Biochemist: The target is the cellobiose-specific IIB component of a Marinilactibacillus PTS system.

Target sequence: MSRKHILLICATGMSTNMLVSKMRKAAEKHKLEVNITAVSANDADARLISEEIDIILLGPQVRYMKSKFLKKVEEKQIEVHVIETKDYGMMNADKILLEVLNGTEKNTDE

Starting binder: SEKRERLLKRFIKRLEELYDLLEKEADSEEVKEAIREVKEDLEEIIELAVKERGPLKYFVFAFADELLELIEKYGLDVEEFVKFLEEFVKVYQ

In silico complex, binder last:
Amino acid sequence: MSRKHILLICATGMSTNMLVSKMRKAAEKHKLEVNITAVSANDADARLISEEIDIILLGPQVRYMKSKFLKKVEEKQIEVHVIETKDYGMMNADKILLEVLNGTEKNTDE
Amino acid sequence: SEKRERLLKRFIKRLEELYDLLEKEADSEEVKEAIREVKEDLEEIIELAVKERGPLKYFVFAFADELLELIEKYGLDVEEFVKFLEEFVKVYQ
Repeated sequence: MSRKHILLICATGMSTNMLVSKMRKAAEKHKLEVNITAVSANDADARLISEEIDIILLGPQVRYMKSKFLKKVEEKQIEVHVIETKDYGMMNADKILLEVLNGTEKNTDE
Repeated sequence: SEKRERLLKRFIKRLEELYDLLEKEADSEEVKEAIREVKEDLEEIIELAVKERGPLKYFVFAFADELLELIEKYGLDVEEFVKFLEEFVKVYQ
């Protein structure tokens, strides 16, 4: 049973670190076994090569890159999602985390 | 408040319209006008964030730097926006 790894891709800065921290706390609160890390859009390709990623989350500032990443991971089992602008601005970490994990489940447990 | 909620909805809508224009490489004058609208709303958000403690500060943290870069890139007047950011920093350091 593998732990899912969520890679947040957005502009670098304090807001990215704040959202990652809040998402990690939300994962602990909900007892979810996930890894959450972040990278700048410029460094994302290297991170995808060096690490096993299950879910790509794009910040709204880089949503134009969605088709690029979809094509890049076309042959892989990696989902690509864009964080809604309101959720990013409000730092709705619980909502972002739960929607991504529920929306990416291919099969329900029994 | 109702005023805050209407401001946030308008800001989000305008910001998303700006992102759409940037993605399709729209005409420079269309992009400038969209930037002005987003700038005005974020300045109002800053004013409210300075007056009230709460989640409005996160909108400033999330979007201010990118907007500043866009204002500069398109040759718009940055000085007014910088003054708003300076007020924000005084409160939120």

Structural biologist: Every structure and binding outcome here is a computer prediction, not a measurement.

Biochemist: Is the binder mutant K24->E worth pursuing?

Structural biologist: Not for binding, which is predicted to be about unchanged. Position 24, on helix 1, has no steady target contact with either side chain, which may be why it tolerates a charge reversal. Elsewhere, binder E16 gains a salt bridge to target R63, while binder Y19 leaves that arginine and binder A62 loses a hydrogen bond. The starting design remains the parent, the best so far and the basis for the next mutant.

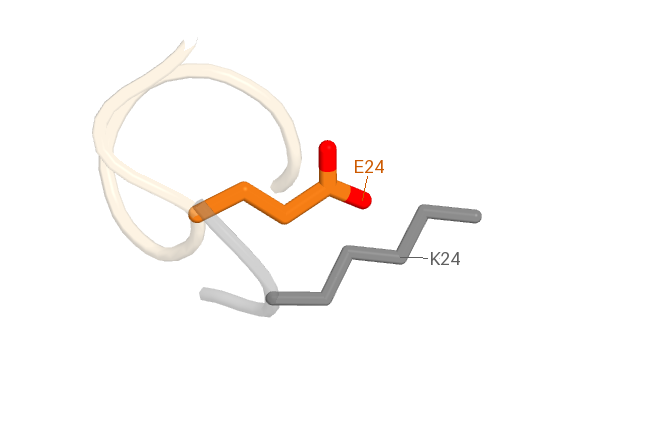
K24->E, with the old side chain gray and the new one orange; target residues, blue in close-ups, are too distant to appear. Dashes in these pictures mark polar contacts in a single prediction; the text goes by what most predictions agree on, which may be fewer bonds.

Biochemist: Does I12->Q + A62->Y bind less well than the parent?

Structural biologist: Yes, far less well by prediction. In the parent, I12 on helix 1 rests against target T85 and K86, while A62 on helix 3 touches target Y88 and makes a backbone hydrogen bond to target Q61. The mutant cannot be placed reliably. Tyrosine may be too bulky or glutamine too polar, but the pair doesn't separate them.

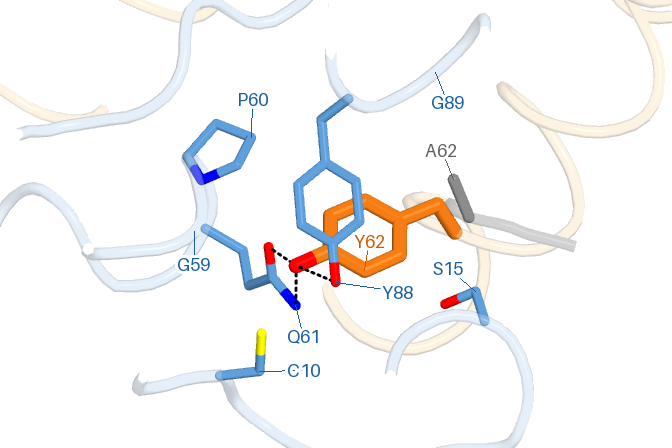
A62->Y among target S15, P60, Q61, Y88 and G89.

Biochemist: True or false: A62->P changes binding very little.

Structural biologist: False; predicted binding deteriorates, and the binder's placement is uncertain. Proline lacks a backbone amide hydrogen and tends to distort helices, so it plausibly disturbs helix 3 where alanine meets target Q61 and Y88.

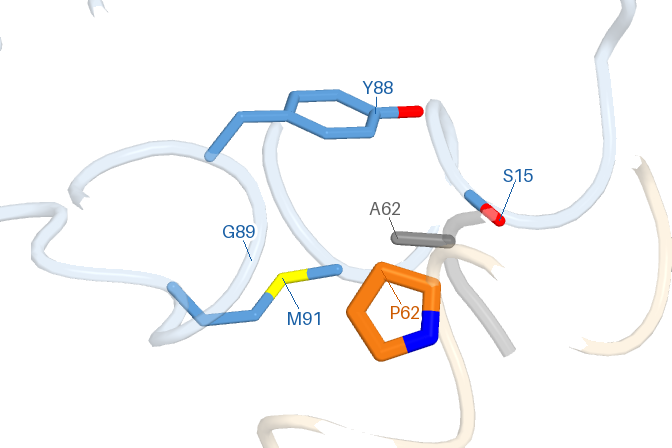
A62->P beside target S15, Y88, G89 and M91.

Biochemist: If D20->G + E23->K were built, would it beat the parent?

Structural biologist: Probably not; it is expected to fall far short. On the parent's helix 1, D20 forms a salt bridge with target R63, and E23 lies against target Y64. No dependable complex emerges for the mutant. Losing both acids near an arginine could hurt, and glycine may also loosen the helix.

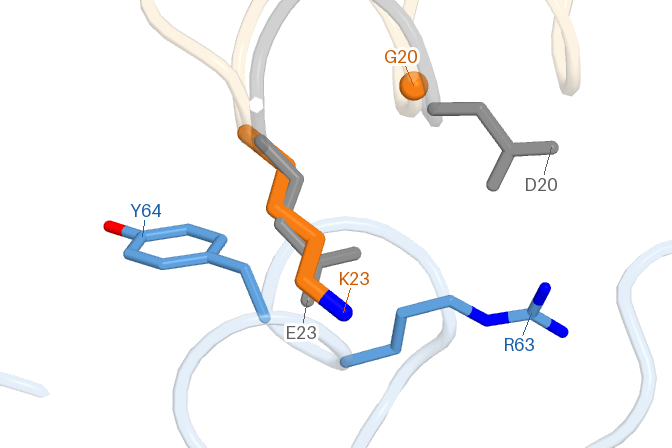
D20->G + E23->K with target R63 and Y64.

Biochemist: Is Y19->R harmful or helpful?

Structural biologist: Very harmful, according to the prediction. Binder Y19, on helix 1, lies across target P60, Q61 and R63. The new contacts are unclear, but I suspect a flexible, positive side chain is a poor substitute for a ring beside the target's own arginine.

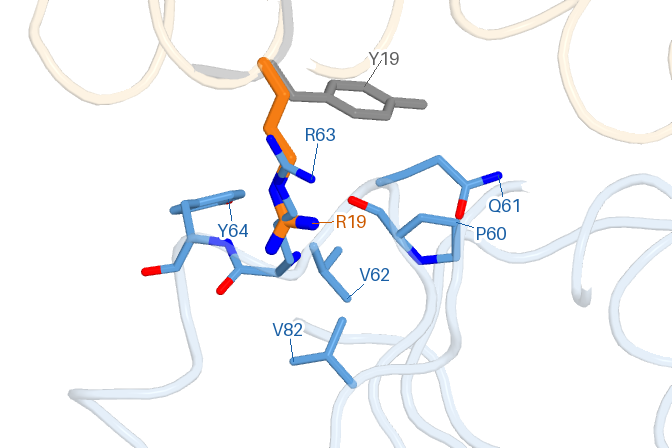
Y19->R laid onto the parent's pose, near target P60, Q61, R63 and Y64.

Biochemist: Is E23->R + F61->Y worth pursuing?

Structural biologist: No, it is predicted to bind worse. Binder position 23 still touches target Y64, and position 61, on helix 3, still touches target M18. The losses lie elsewhere: binder E16 loses its backbone hydrogen bond to target R63, binder Y19 leaves that arginine, and binder Y58 leaves target M18. Repulsion between the new arginine and the target's could contribute.

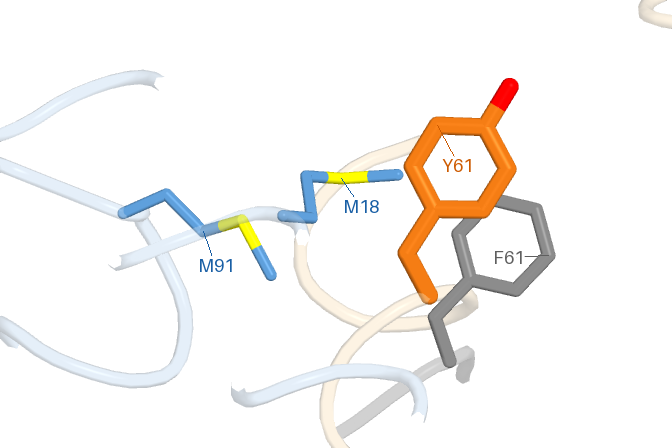
F61->Y with target M18 and M91.

Biochemist: Does E16->G bind less well than the parent?

Structural biologist: Yes, its computed binding is weaker. Binder E16, on helix 1, leans on target T85 and hydrogen-bonds to it, while its backbone bonds to target R63. The mutant's arrangement is unreliable, but glycine has no side chain to offer the threonine and may unsettle the helix.

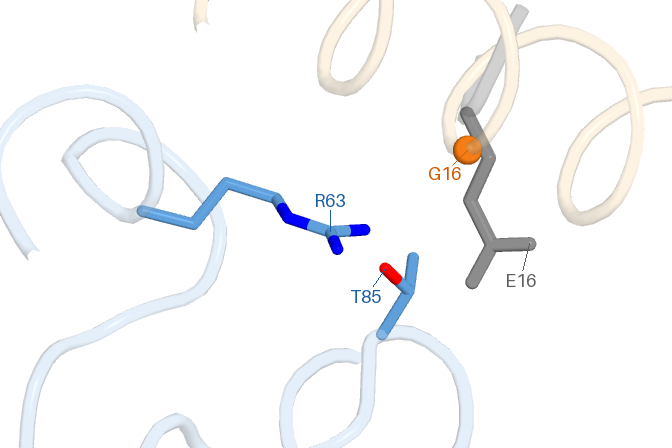
E16->G near target R63 and T85.

Biochemist: True or false: I12->T + E23->L makes little difference to binding.

Structural biologist: False; predicted binding deteriorates sharply, with no trustworthy placement. Threonine offers less nonpolar surface than isoleucine to target T85 and K86, and leucine removes the charge beside target Y64. Either or both could be responsible.

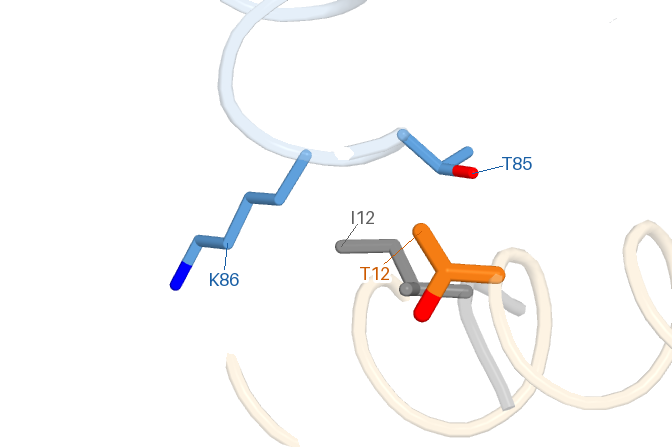
I12->T beside target T85 and K86.

Biochemist: Would Y19->K + F59->E, if built, outdo the parent?

Structural biologist: Probably not; it is predicted to trail badly. Binder F59, on helix 3, covers target G89 and M90, with a backbone-to-backbone hydrogen bond to the glycine. The mutant's contacts are uncertain. Glutamate would bring charge to that nonpolar patch, while lysine removes the ring from target P60 and Q61, so both are suspects.

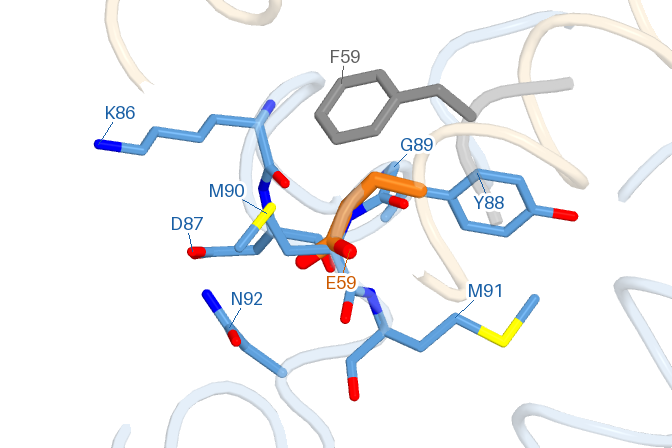
F59->E laid onto the parent's pose, near target Y88, G89, M90 and M91.

Biochemist: Is F61->Y alone harmful or helpful?

Structural biologist: Neither, apparently; predicted binding is about level, so the parent stays. Tyrosine keeps phenylalanine's contact with target M18 and adds target M14, without evident benefit. That points to E23->R as the likelier liability when the two are combined.

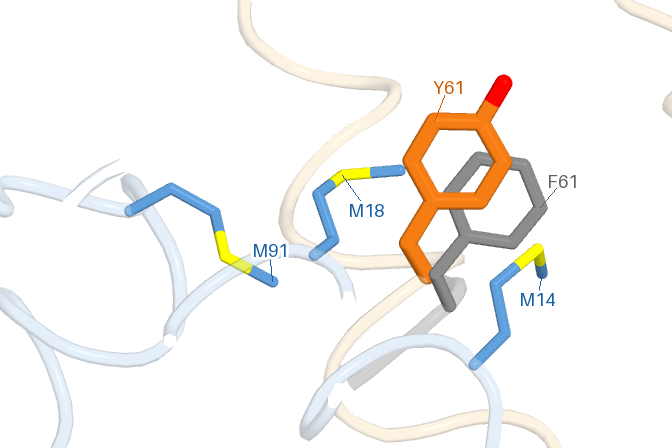
F61->Y with target M14, M18 and M91.

Biochemist: Is F59->L worth pursuing?

Structural biologist: Yes, it is predicted to bind better and becomes the parent. Like phenylalanine, leucine sits against target G89 and M90 and keeps the backbone bond to the glycine. Binder A62 loses its hydrogen bond to target Q61, so the contacts don't explain the gain. A smaller hydrophobic group may simply fit more comfortably.

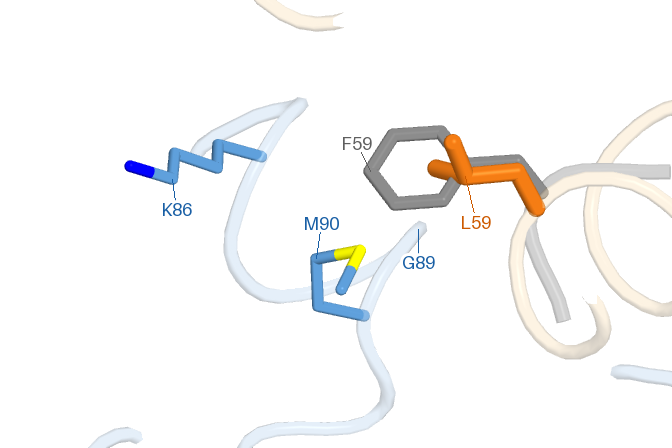
F59->L beside target K86, G89 and M90.

Biochemist: Does E43->L + D65->E bind less well than this new parent?

Structural biologist: No, it is modelled to bind better, and both mutations carry forward. Binder position 43, on helix 2, has no steady target contact before or after. On helix 3, D65 grazes target M14, and the longer glutamate brushes target G13 too. Such faint contacts explain little. Glutamate favors helices more than aspartate does, but neither mutation can be credited alone.

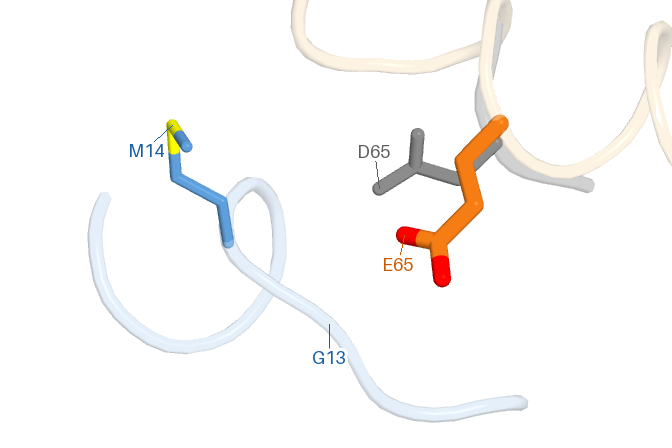
D65->E near target G13 and M14.

Biochemist: True or false: I12->M + F61->M hardly changes binding.

Structural biologist: False; computed binding drops steeply, and the complex is poorly defined. The parent's isoleucine meets target T85 and K86, and its phenylalanine meets target M18. Methionine is also hydrophobic, so shape or rigidity probably matters at one or both positions.

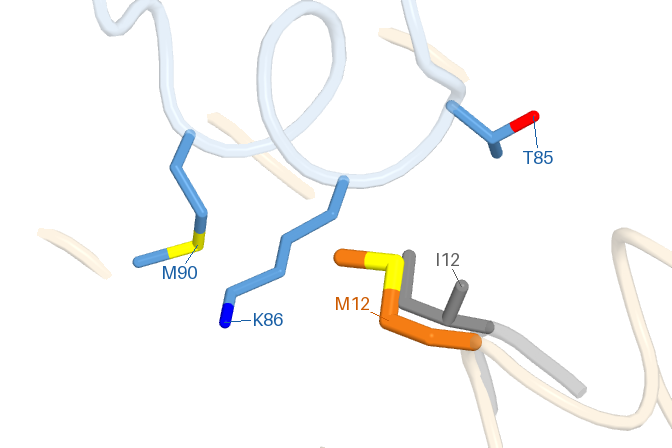
I12->M with target T85, K86 and M90.

Biochemist: Assuming Y19->R + A62->V were built, would it beat the parent?

Structural biologist: Probably not; the prediction puts it far behind, without a reliable placement. The parent's A62 now nestles against target Y88 and G89, where branched valine might be crowded. But Y19->R is very damaging alone in the earlier parent, so this says little about valine.

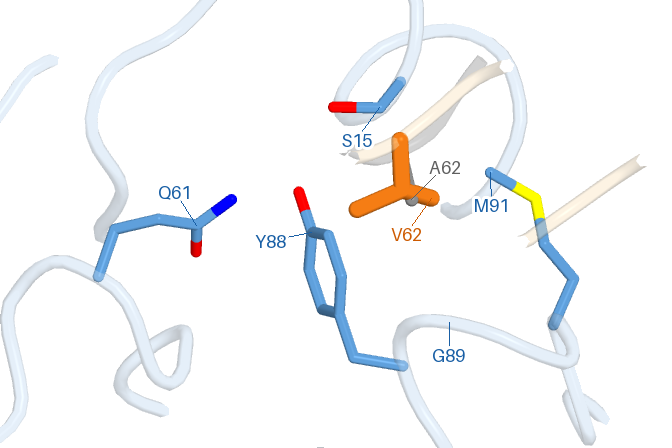
A62->V among target S15, Q61, Y88, G89 and M91.

Biochemist: Does I12->Y + L59->K harm or help?

Structural biologist: It harms predicted binding greatly. The new contacts can't be trusted, but tyrosine may be too large where isoleucine meets target T85 and K86, and lysine puts charge where leucine covers target G89 and M90.

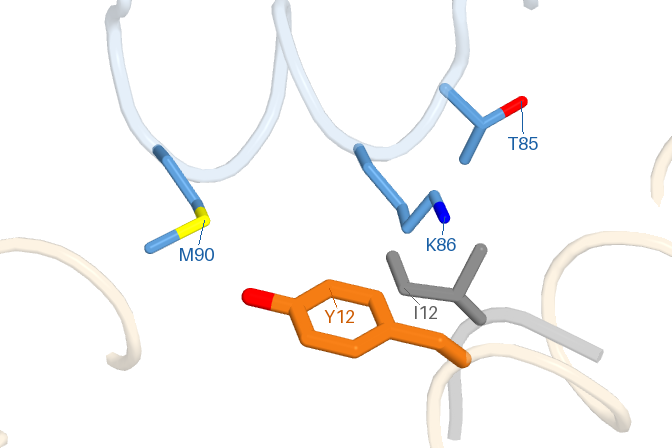
I12->Y near target T85, K86 and M90.

Biochemist: Is Y19->F + F63->Y worth pursuing?

Structural biologist: No, it is expected to bind worse. Binder F63, on helix 3, touches target Y88 and G89. Tyrosine keeps those, reaches target P60, Q61 and T85, and hydrogen-bonds to the threonine's backbone. Meanwhile, binder F19 retains target P60 and Q61 but loses R63. Burying one hydroxyl or removing the other may cost more than the added contacts repay.

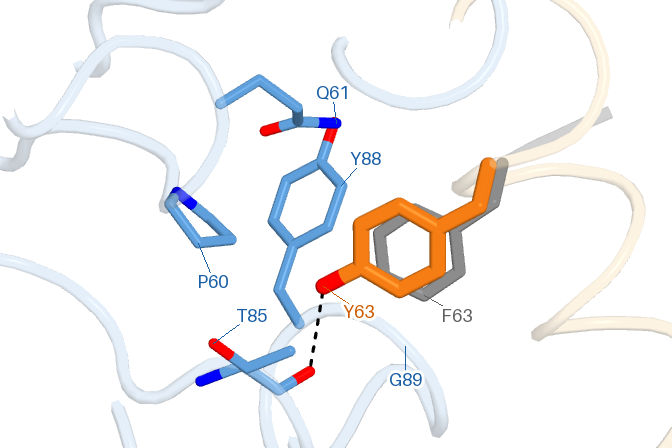
F63->Y among target P60, Q61, T85, Y88 and G89.

Biochemist: Does L59->H + A62->L bind less well than the parent?

Structural biologist: Yes, much less well in the prediction. Histidine hydrogen-bonds to the backbone of target G89, but trades leucine's packing against target G89 and M90 for M91. Binder L62 keeps target Y88, loses G89 and reaches S15 and M91. Helix 1 contacts shift too, with binder I12 and L15 leaving target T85. Together, the mutations seem to push the binder into a poorer fit.

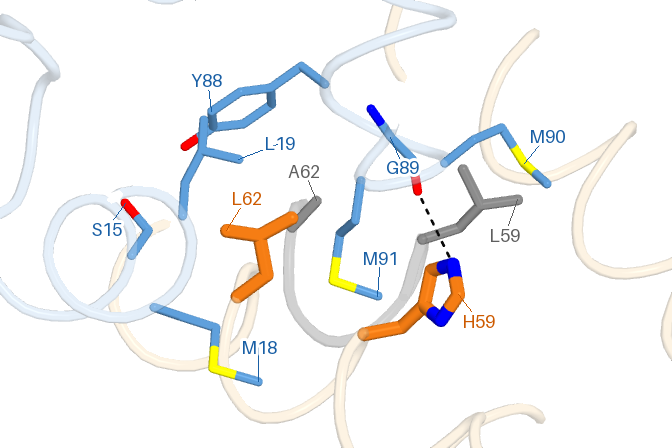
L59->H + A62->L with target S15, Y88, G89, M90 and M91.

Biochemist: True or false: L15->I + D20->T changes binding very little.

Structural biologist: False; predicted binding improves, and both mutations are kept. On helix 1, I15 only grazes target T85, where leucine sits more snugly. Binder T20 replaces the salt bridge to target R63 with a hydrogen bond, and binder Y19 loses contact with that arginine. These changes don't account for the gain, and neither mutation is isolated.

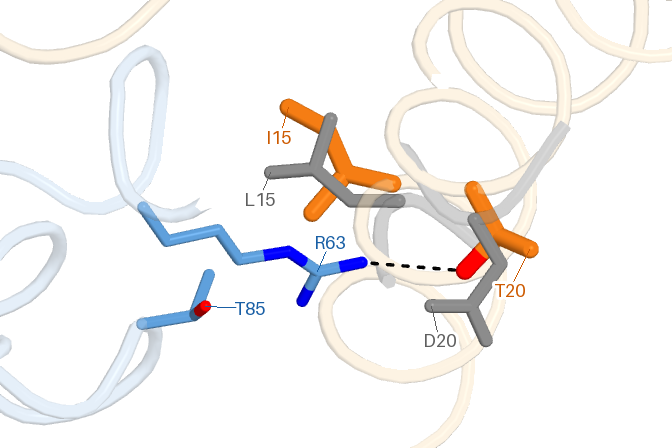
L15->I + D20->T beside target R63 and T85.

Biochemist: Which design is best overall?

Structural biologist: The one carrying L15->I + D20->T + E43->L + F59->L + D65->E. It is predicted to bind far better than the start, with a confidently modelled interface.

Final binder: SEKRERLLKRFIKRIEELYTLLEKEADSEEVKEAIREVKEDLLEIIELAVKERGPLKYLVFAFAEELLELIEKYGLDVEEFVKFLEEFVKVYQ

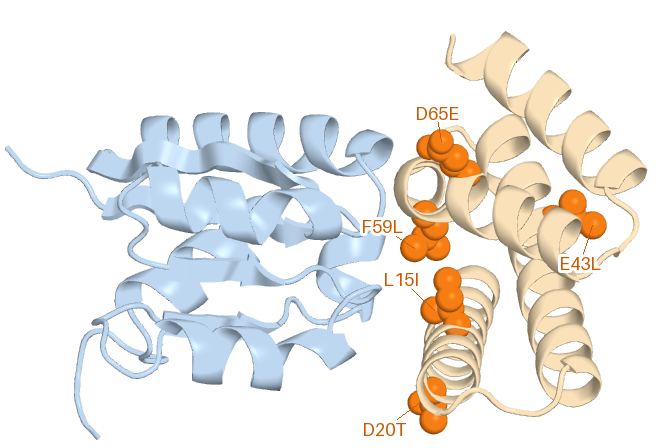
The final complex, with the target pale blue, the binder pale orange and side chains that differ from the start as orange spheres.

Biochemist: What does this target want from a binder?

Structural biologist: The predictions favor an interface carried by helices 1 and 3. On helix 1, they favor isoleucine at 12 against target T85 and K86, glutamate at 16 bonding to target T85, and tyrosine at 19 over target P60 and Q61. Target R63 suits polar or acidic partners: in the final design, binder T20 hydrogen-bonds to it and binder E23 supplies a salt bridge.

On helix 3, they favor nonpolar side chains around target Y88, G89 and M90: leucine at 59, small alanine at 62 and phenylalanine at 63. Either phenylalanine or tyrosine at 61 serves against target M18. Binder Y58 and E66 add hydrogen bonds to target K22 and Q61 respectively, though their importance is untested.

The clearest things to avoid are arginine at 19, glycine at 16 and proline at 62. Paired mutations argue more tentatively against positive charge at 23, charge at 59, bulk at 62 and replacing the isoleucine at 12.